# Side-chain replacements in a minibinder for a polymerase beta nucleotidyltransferase domain

The target is a bacterial polymerase beta nucleotidyltransferase domain-containing protein.

Target sequence: MAQRPRALHLEAARQRLEEREQTVLNRNAKLQQQANEEANAMVALIARNYNPRRIYQWGSLLRPGAFKPYSDIDIAIEGVTDAERFFGLLGEVQTLSRFPLDIVQLEKIAPEYADDIRRHGKIVYERE

Starting binder sequence: MDRFERRTLRHILQEARQDPEAFRRYVRRAIARGVFSPPLSEAFQRLAEDPDLLERISPDRFVRYLESLER

Structure prediction before any mutation:
């Protein structure tokens, strides 16, 4: 059975493309796993040391396959409202992560943004 | 930008204005722990030492100032 040289070339090219795609997916999955571990450590530290009412996560870390090398860790905190405690918290969590951080106090950001986080974010810690 | 998203930098400036002494303590400890890049260390130290600048600077101006220190 004769095989056309052009068909073999196209199949080899398709295979190389698929291999590159799988390599990127594997790399991003490893990064997402590391970011999840760092986010979990931050949540535990905040819960232990600052007694928040709730902690939310949102963004690409919540969606499998969506976390990229340039992604941030997104955390919103409810129930830590004074500046001194916020700065203490910020200083501690900065030592836990190599990714950019998006950390806010829900009570002190634009109401529509806070409402979006409450509606679409994931509660990762709740007091009581 | 260093380790903070623009939204977080805006939030930090707002809290620093409400409690400048707490901000100064945070900056001193963070510099001692080495968690800031050199440009961010310089920018935050400037804000911690200059109450007039801290009160007036917009988040957009702060980001441009930080970028100017990076070259």
């Amino acid at each position: 059975m004769a095989q056309r040289p052009r068909a073999l070339h196209l199949e080899a090219a398709r295979q190389r493309l698929e291999e590159r795609e799988q390599t990127v997916l594997n790399r991003n999955a490893k990064l997402q796993q590391q970011a999840n571990e760092e986010a979990n450590a931050m949540v535990a530290l905040i819960a232990r040391n600052y007694n928040p009412r709730r902690i939310y996560q949102w963004g690409s870390l919540l969606r499998p396959g969506a976390f990229k090398p340039y992604s941030d860790i997104d955390i919103a905190i409810e129930g830590v409202t004074d500046a001194e405690r916020f700065f203490g918290l910020l200083g501690e969590v900065q030592t836990l992560s190599r990714f950019p951080l998006d950390i806010v106090q829900l009570e002190k950001i634009a109401p529509e943004y806070a409402d979006d986080i409450r509606r679409h974010g994931k509660i990762v810690y709740e007091r009581e | 930008m260093d380790r903070f998203e623009r939204r977080t930098l805006r939030h930090i400036l707002q809290e620093a204005r409400q409690d400048p002494e707490a901000f100064r303590r945070y900056v001193r400890r963070a510099i001692a722990r080495g968690v800031f890049s050199p440009p961010l260390s310089e920018a935050f130290q400037r804000l911690a030492e200059d109450p007039d600048l801290l009160e007036r600077i917009s988040p957009d101006r702060f980001v441009r100032y930080l970028e100017s220190l990076e070259r």

All structures and effects on binding described here are model predictions, not measurements.

## A16I and Q18Y

With A16I and Q18Y in the starting binder's first helix, predicted binding is much weaker. Originally, A16 only grazes target F87, while Q18 hydrogen-bonds to target K108. Both new side chains are bulkier and may crowd the interface, but the model cannot place this binder reliably. Neither is kept.

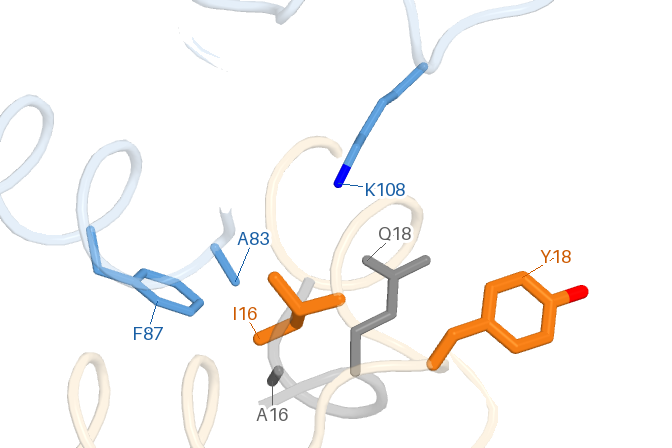
A16I and Q18Y on the earlier pose near target A83, F87 and K108, with old side chains gray, new ones orange and target residues blue. Each close-up shows one of several predicted models, with close polar atoms joined by dashes; the discussion ignores those that don't recur across predictions.

## T8A, Q14Y and Y26R

Combining T8A, Q14Y and Y26R is computed to be strongly unfavorable. Alanine lacks the hydroxyl with which T8 hydrogen-bonds to target D102 and the I103 backbone. Arginine removes the second-helix ring that lies against target F87, L90 and G91, whereas Q14 had only brushed target K108. No dependable complex emerges to separate these effects, and the starting design stays.

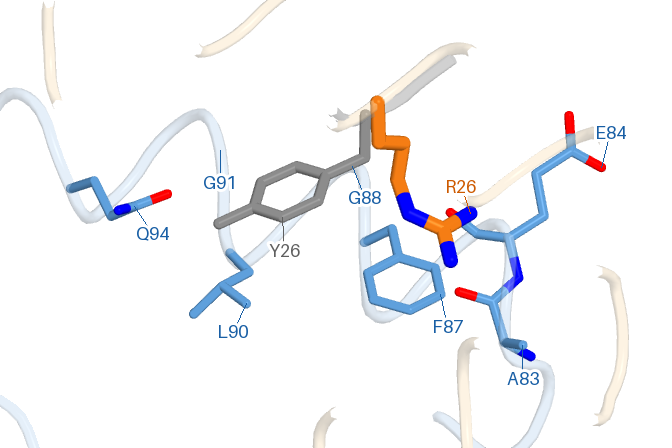
Y26R on the earlier pose, with target F87, L90, G91 and Q94.

## R7H and E15W

R7H and E15W make the binder far less likely to bind, by the model. In the starting design, R7 forms a salt bridge with target D102, and E15 forms another with target K108 while resting against A83, F86 and F87. Tryptophan may be too large for that space, although the new binding geometry is uncertain. Both are discarded.

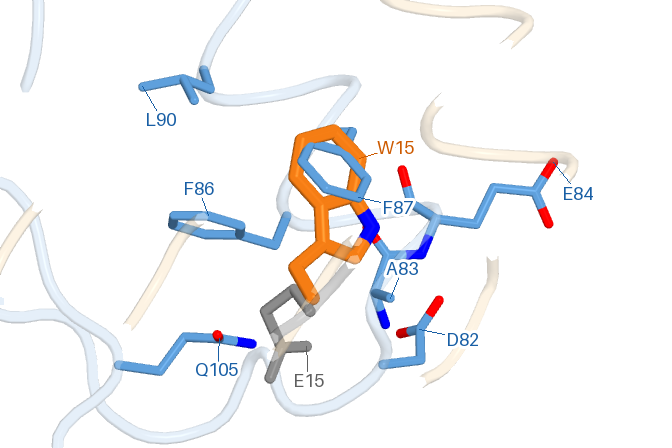
E15W on the earlier pose, with target A83, F86, F87 and Q105.

## E5D and Y26F

Computed binding goes down sharply with E5D and Y26F. In the binder's N-terminal loop, E5 already lies near acidic target D72, and D5 puts its negative charge close to D102 as well. F26 keeps contact with target F87 but loses L90, G91 and the tyrosine's hydrogen bond to Q94. Repulsion and lost contacts could both contribute, and the starting design is retained.

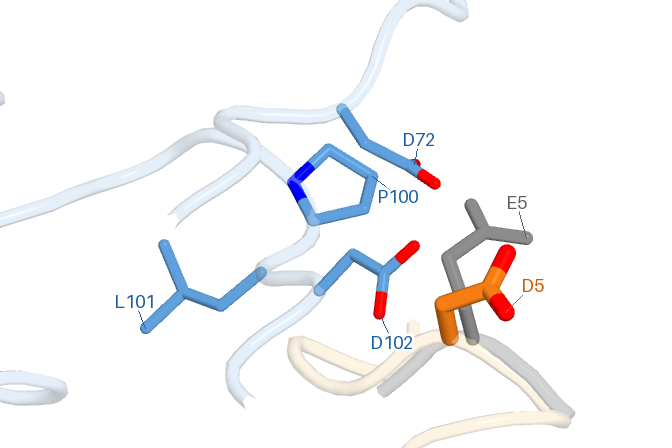
E5D beside target D72, L101 and D102.

## E15K and F23Y

The pair E15K and F23Y gives much weaker predicted binding. Lysine puts a positive charge where E15 paired with target K108, plausibly turning attraction into repulsion. Tyrosine adds a hydroxyl to the binder ring that touches target F87. The complex is too uncertain to confirm either effect, and neither replacement is adopted.

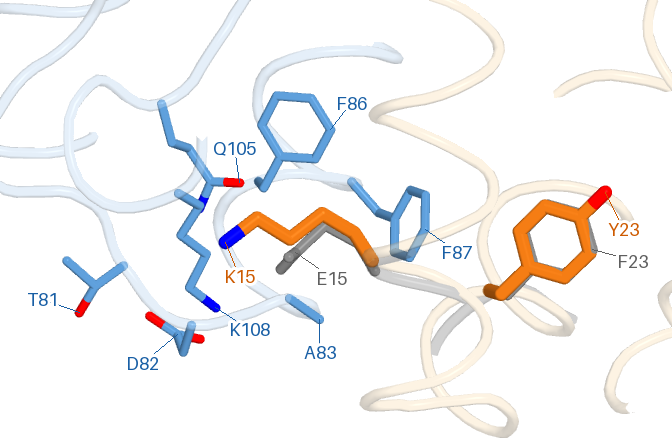
E15K and F23Y on the earlier pose, with target F86, F87 and K108.

## E5S and A30M

With E5S and A30M, computed binding goes up substantially. S5 retains the backbone hydrogen bond to target L101, removes the negative charge near D72 and hydrogen-bonds to D102. A small, neutral hydroxyl appears to suit this acidic spot better than glutamate or aspartate. In the second helix, M30 reaches target G91, which alanine did not. The gain may come from either change, and this becomes the best design so far.

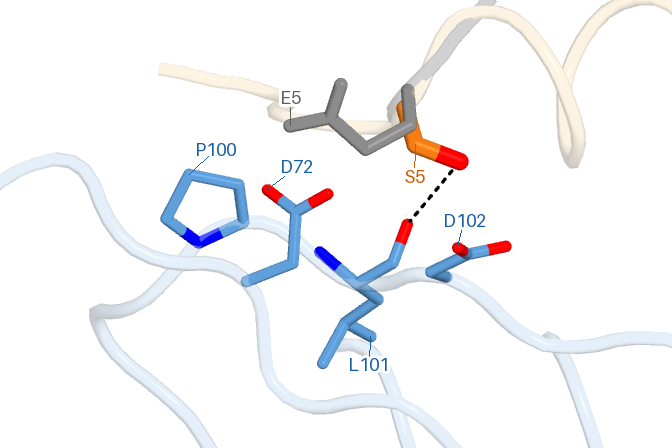
E5S beside target D72, L101 and D102.

## D2R and E70Q

Adding D2R and E70Q is computed to be favorable. Neither position, one at each end of the binder, contacts the target consistently before or after, although binder I12 regains a contact with target F87 lost in the previous design. A more positive overall charge may help near the target's acidic residues, but direct contacts offer little explanation. Both are carried forward.

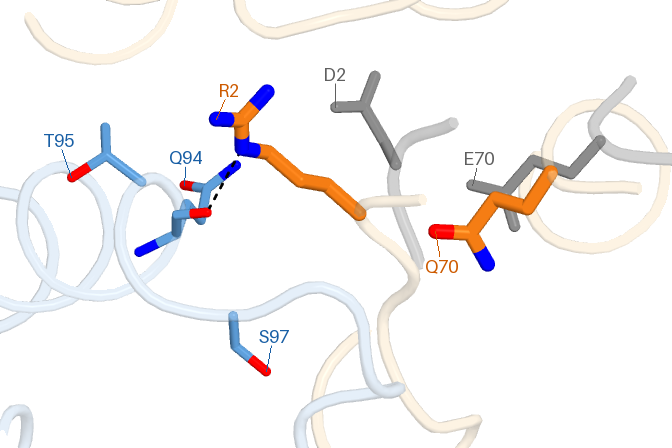
D2R and E70Q, with target Q94, T95 and S97.

## F4W, T8A and A16E

Predicted binding is far weaker after F4W, T8A and A16E. W4 adds target L101 and I103 to the L90 and Q94 contacts of phenylalanine. However, A8 loses threonine's hydrogen bonds to the backbone of target L101 and I103, and E16 brings a charge to the edge of hydrophobic target F87. The extra packing does not rescue the combination, which is dropped.

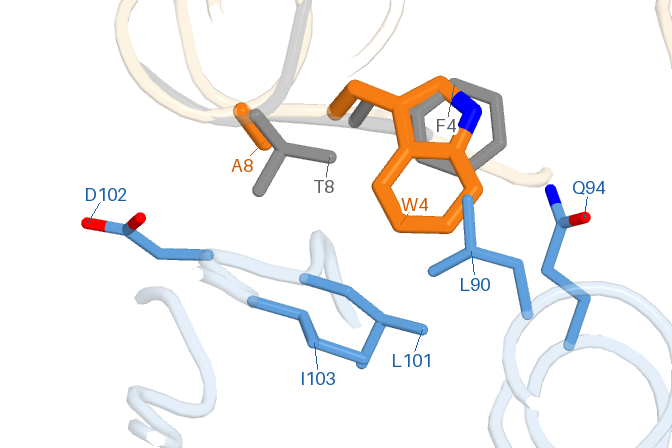
F4W and T8A against target L90, Q94, L101 and I103.

## H11Y and R25N

By the model, a binder with H11Y and R25N is much less likely to bind. H11 packs against target F86, V104 and K108 and hydrogen-bonds to Q105. The larger Y11 reaches I109 but gives up F86 and Q105, suggesting a poorer fit. N25 also loses arginine's salt bridge to target E84. The best design so far is unchanged.

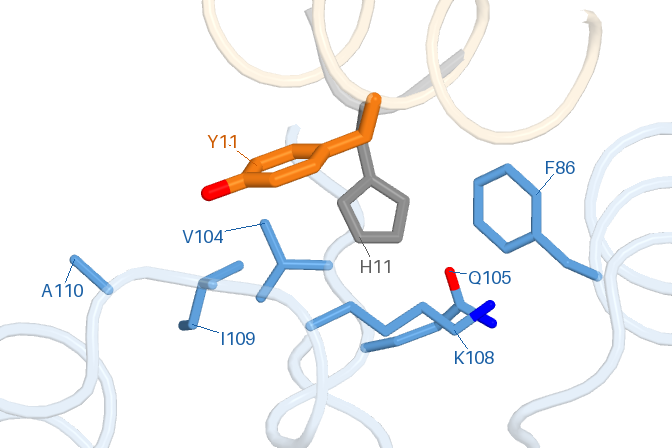
H11Y among target F86, V104, Q105, K108 and I109.

## F4L, H11L and E15A

Together, F4L, H11L and E15A give stronger predicted binding. L4 keeps target Q94 and trades L90 for L101, while binder T8 now touches L90. L11 forgoes the hydrogen bonds to target Q105 but, unlike tyrosine, retains F86 while adding I109. A15 loses the salt bridge to target K108 yet still sits against A83 and F87. Compact nonpolar side chains seem to fit this surface well enough to offset the lost polar contacts. All three enter the best design so far.

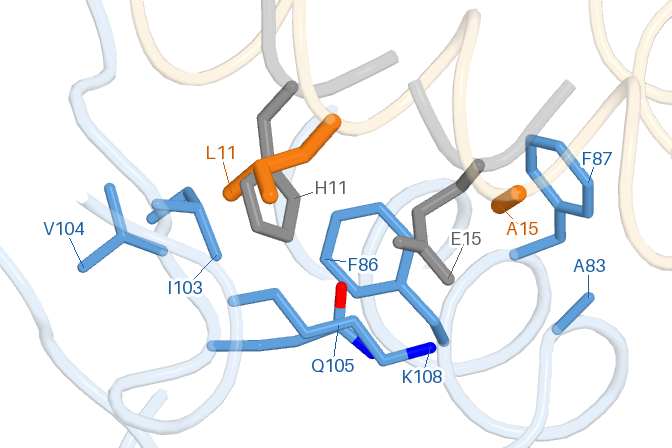
H11L and E15A facing target A83, F86, F87, V104 and K108.

## R7Q and F23Y

R7Q and F23Y leave computed binding essentially unchanged. Q7 gives up the salt bridge with target D102 and the contact with V104, resting on Y113 instead. Y23 touches target F87 as phenylalanine did. The salt bridge therefore seems dispensable, and the tolerance of F23Y here points toward E15K as the cause of that pair's earlier loss. Neither replacement is kept.

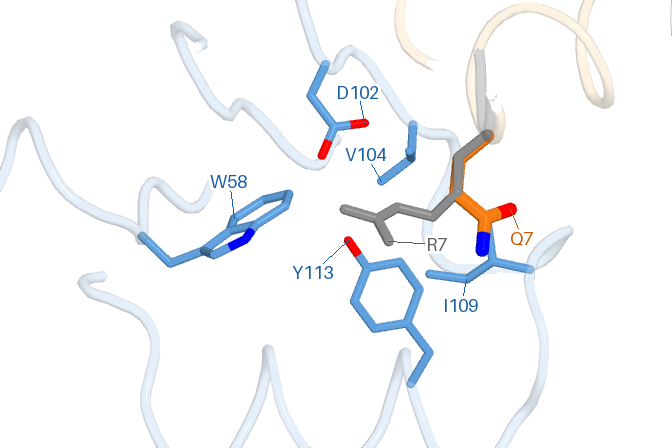
R7Q near target D102, V104 and Y113.

## L4I, A15V and A22I

Introducing L4I, A15V and A22I is computed to be highly unfavorable. I4 loses target L101. V15 adds contact with target F86 and I22, in the second helix, with A83, but binder L11 loses F86 and R7 loses V104. The branched side chains may wedge the first helix out of its seat, though no single one can be blamed. L4 and both alanines stay.

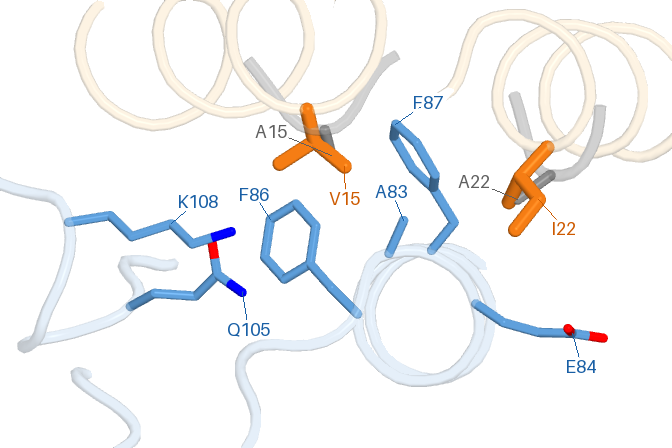
A15V and A22I against target A83, E84, F86 and F87.

## L11K and Q14D

Computed binding drops steeply with L11K and Q14D. K11 still touches target F86 and K108 but loses V104 and I109, and it carries a positive charge into a largely nonpolar site beside another lysine. D14 loses glutamine's contact with target K108, and no salt bridge forms despite the opposite charges. Poorer hydrophobic packing is a plausible cause, and both are rejected.

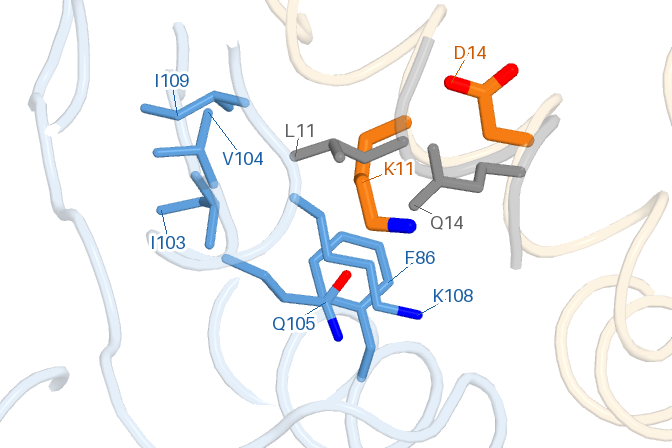
L11K and Q14D near target F86, V104, K108 and I109.

## T8I and M30S

T8I and M30S greatly weaken predicted binding. I8 packs against target L90, Q94 and L101, but its side chain cannot hydrogen-bond to the I103 backbone. S30 no longer reaches target G91. The binder shifts, and its R3 and S5 lose their backbone hydrogen bonds to target L101, suggesting that T8, M30 or both help hold it in register. Both original residues stay.

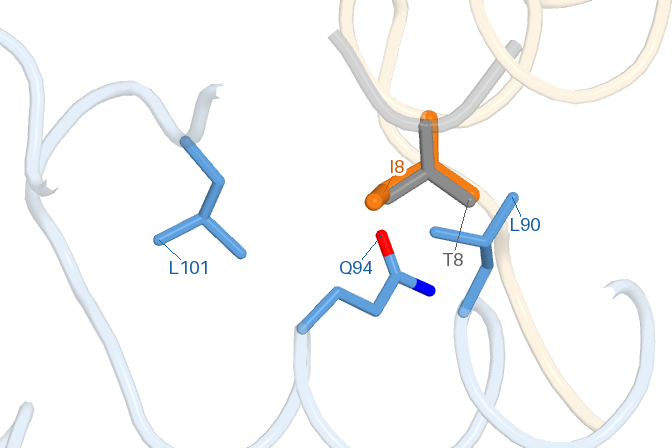
T8I with target L90, Q94 and L101, the old binder overlaid on the new pose.

## L4F, T8A and Q18S

The binder is less likely to bind, by the model, with L4F, T8A and Q18S. F4 adds contacts with target L90 and I103, but A8 loses both L90 and the hydrogen bond to the I103 backbone. The shorter S18 loses the hydrogen bond to target K108 and only skims A83. Once again, a larger residue 4 does not rescue a design lacking T8, and the set is dropped.

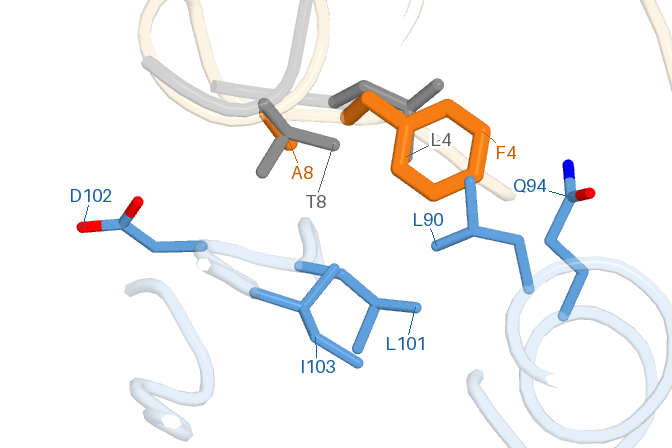
L4F and T8A against target L90, Q94, L101 and I103.

## R7H and Q18R

Predicted binding is about the same with R7H and Q18R. H7 exchanges the salt bridge to target D102 for a hydrogen bond and touches Y113. R18 loses the hydrogen bond to target K108 and brings a like charge near it, at no evident net cost. Since R7H is tolerated here, E15W is the likelier cause of that pair's earlier loss. The best design so far stands.

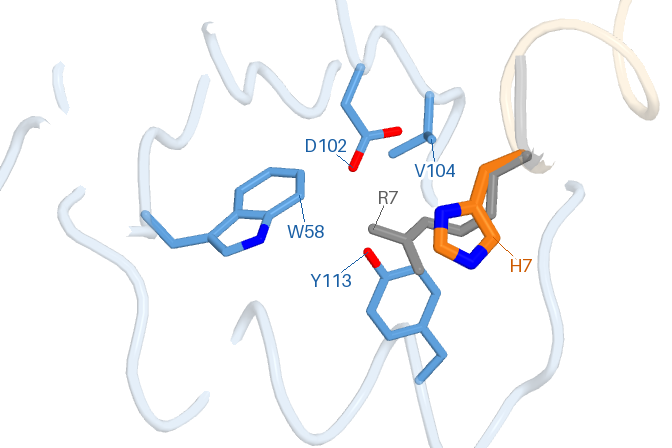
R7H near target D102, V104 and Y113.

## Q18K and R25K

Q18K and R25K have no clear effect on computed binding. Neither lysine makes a lasting contact, so the binder loses its interactions from Q18 to target A83 and K108 and from R25 to target E84. These contacts appear to contribute little, which suggests that H11Y mattered more than R25N in that earlier design. Neither lysine is adopted.

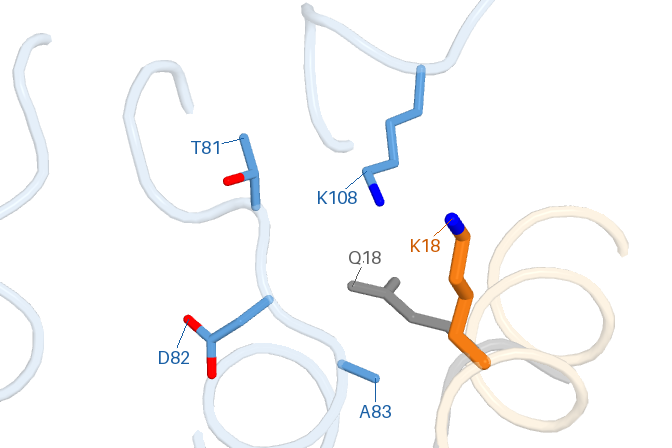
Q18K near target D82, A83 and K108.

## The overall best design

The best design carries D2R, F4L, E5S, H11L, E15A, A30M and E70Q. Its predicted binding is much stronger than that of the starting binder, and its interface is modelled with confidence. In this complex, binder R2 also hydrogen-bonds to the backbone of target S97.

Final binder sequence: MRRLSRRTLRLILQAARQDPEAFRRYVRRMIARGVFSPPLSEAFQRLAEDPDLLERISPDRFVRYLESLQR

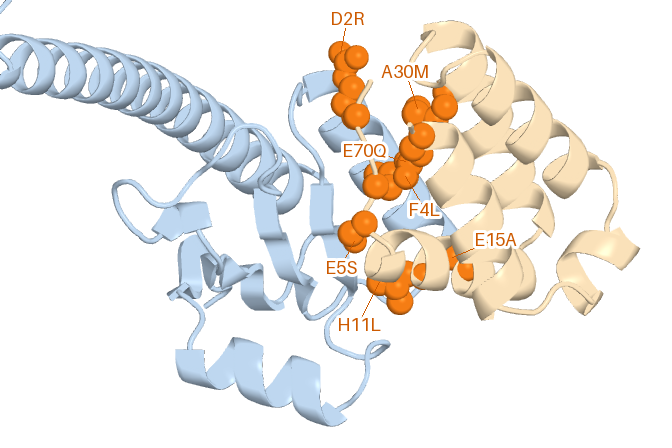
The final complex, with the target pale blue, the binder pale orange and side chains that differ from the start as orange spheres.

## What the predictions favor

Most replacements come in groups, so these preferences are inferences. Along the target's L101–I103 strand, the predictions favor backbone pairing from binder residues 3 and 5, leucine at 4, a small neutral hydroxyl at 5 beside D102, and threonine at 8 to hydrogen-bond to the I103 backbone. Every design that replaces T8 has weaker predicted binding.

On the target's hydrophobic surface, the model favors leucine at binder position 11 against F86, V104 and I109, and alanine at 15 and 22 beside F87. Binder I12 and F23 also cover F87, Y26 spans F87, L90 and Q94, and M30 reaches G91. Binder positions 7, 18, 23 and 25 tolerate some substitution, and the salt bridges at 7, 15 and 25 appear optional.

The predictions argue against an acid at binder position 5, lysine or tyrosine at 11, added bulk at 15, 16 or 22, a positive charge at 15, and loss of the tyrosine at 26. Close fit and hydrogen bonds to the target's strand appear to matter more than extra contacts from larger side chains.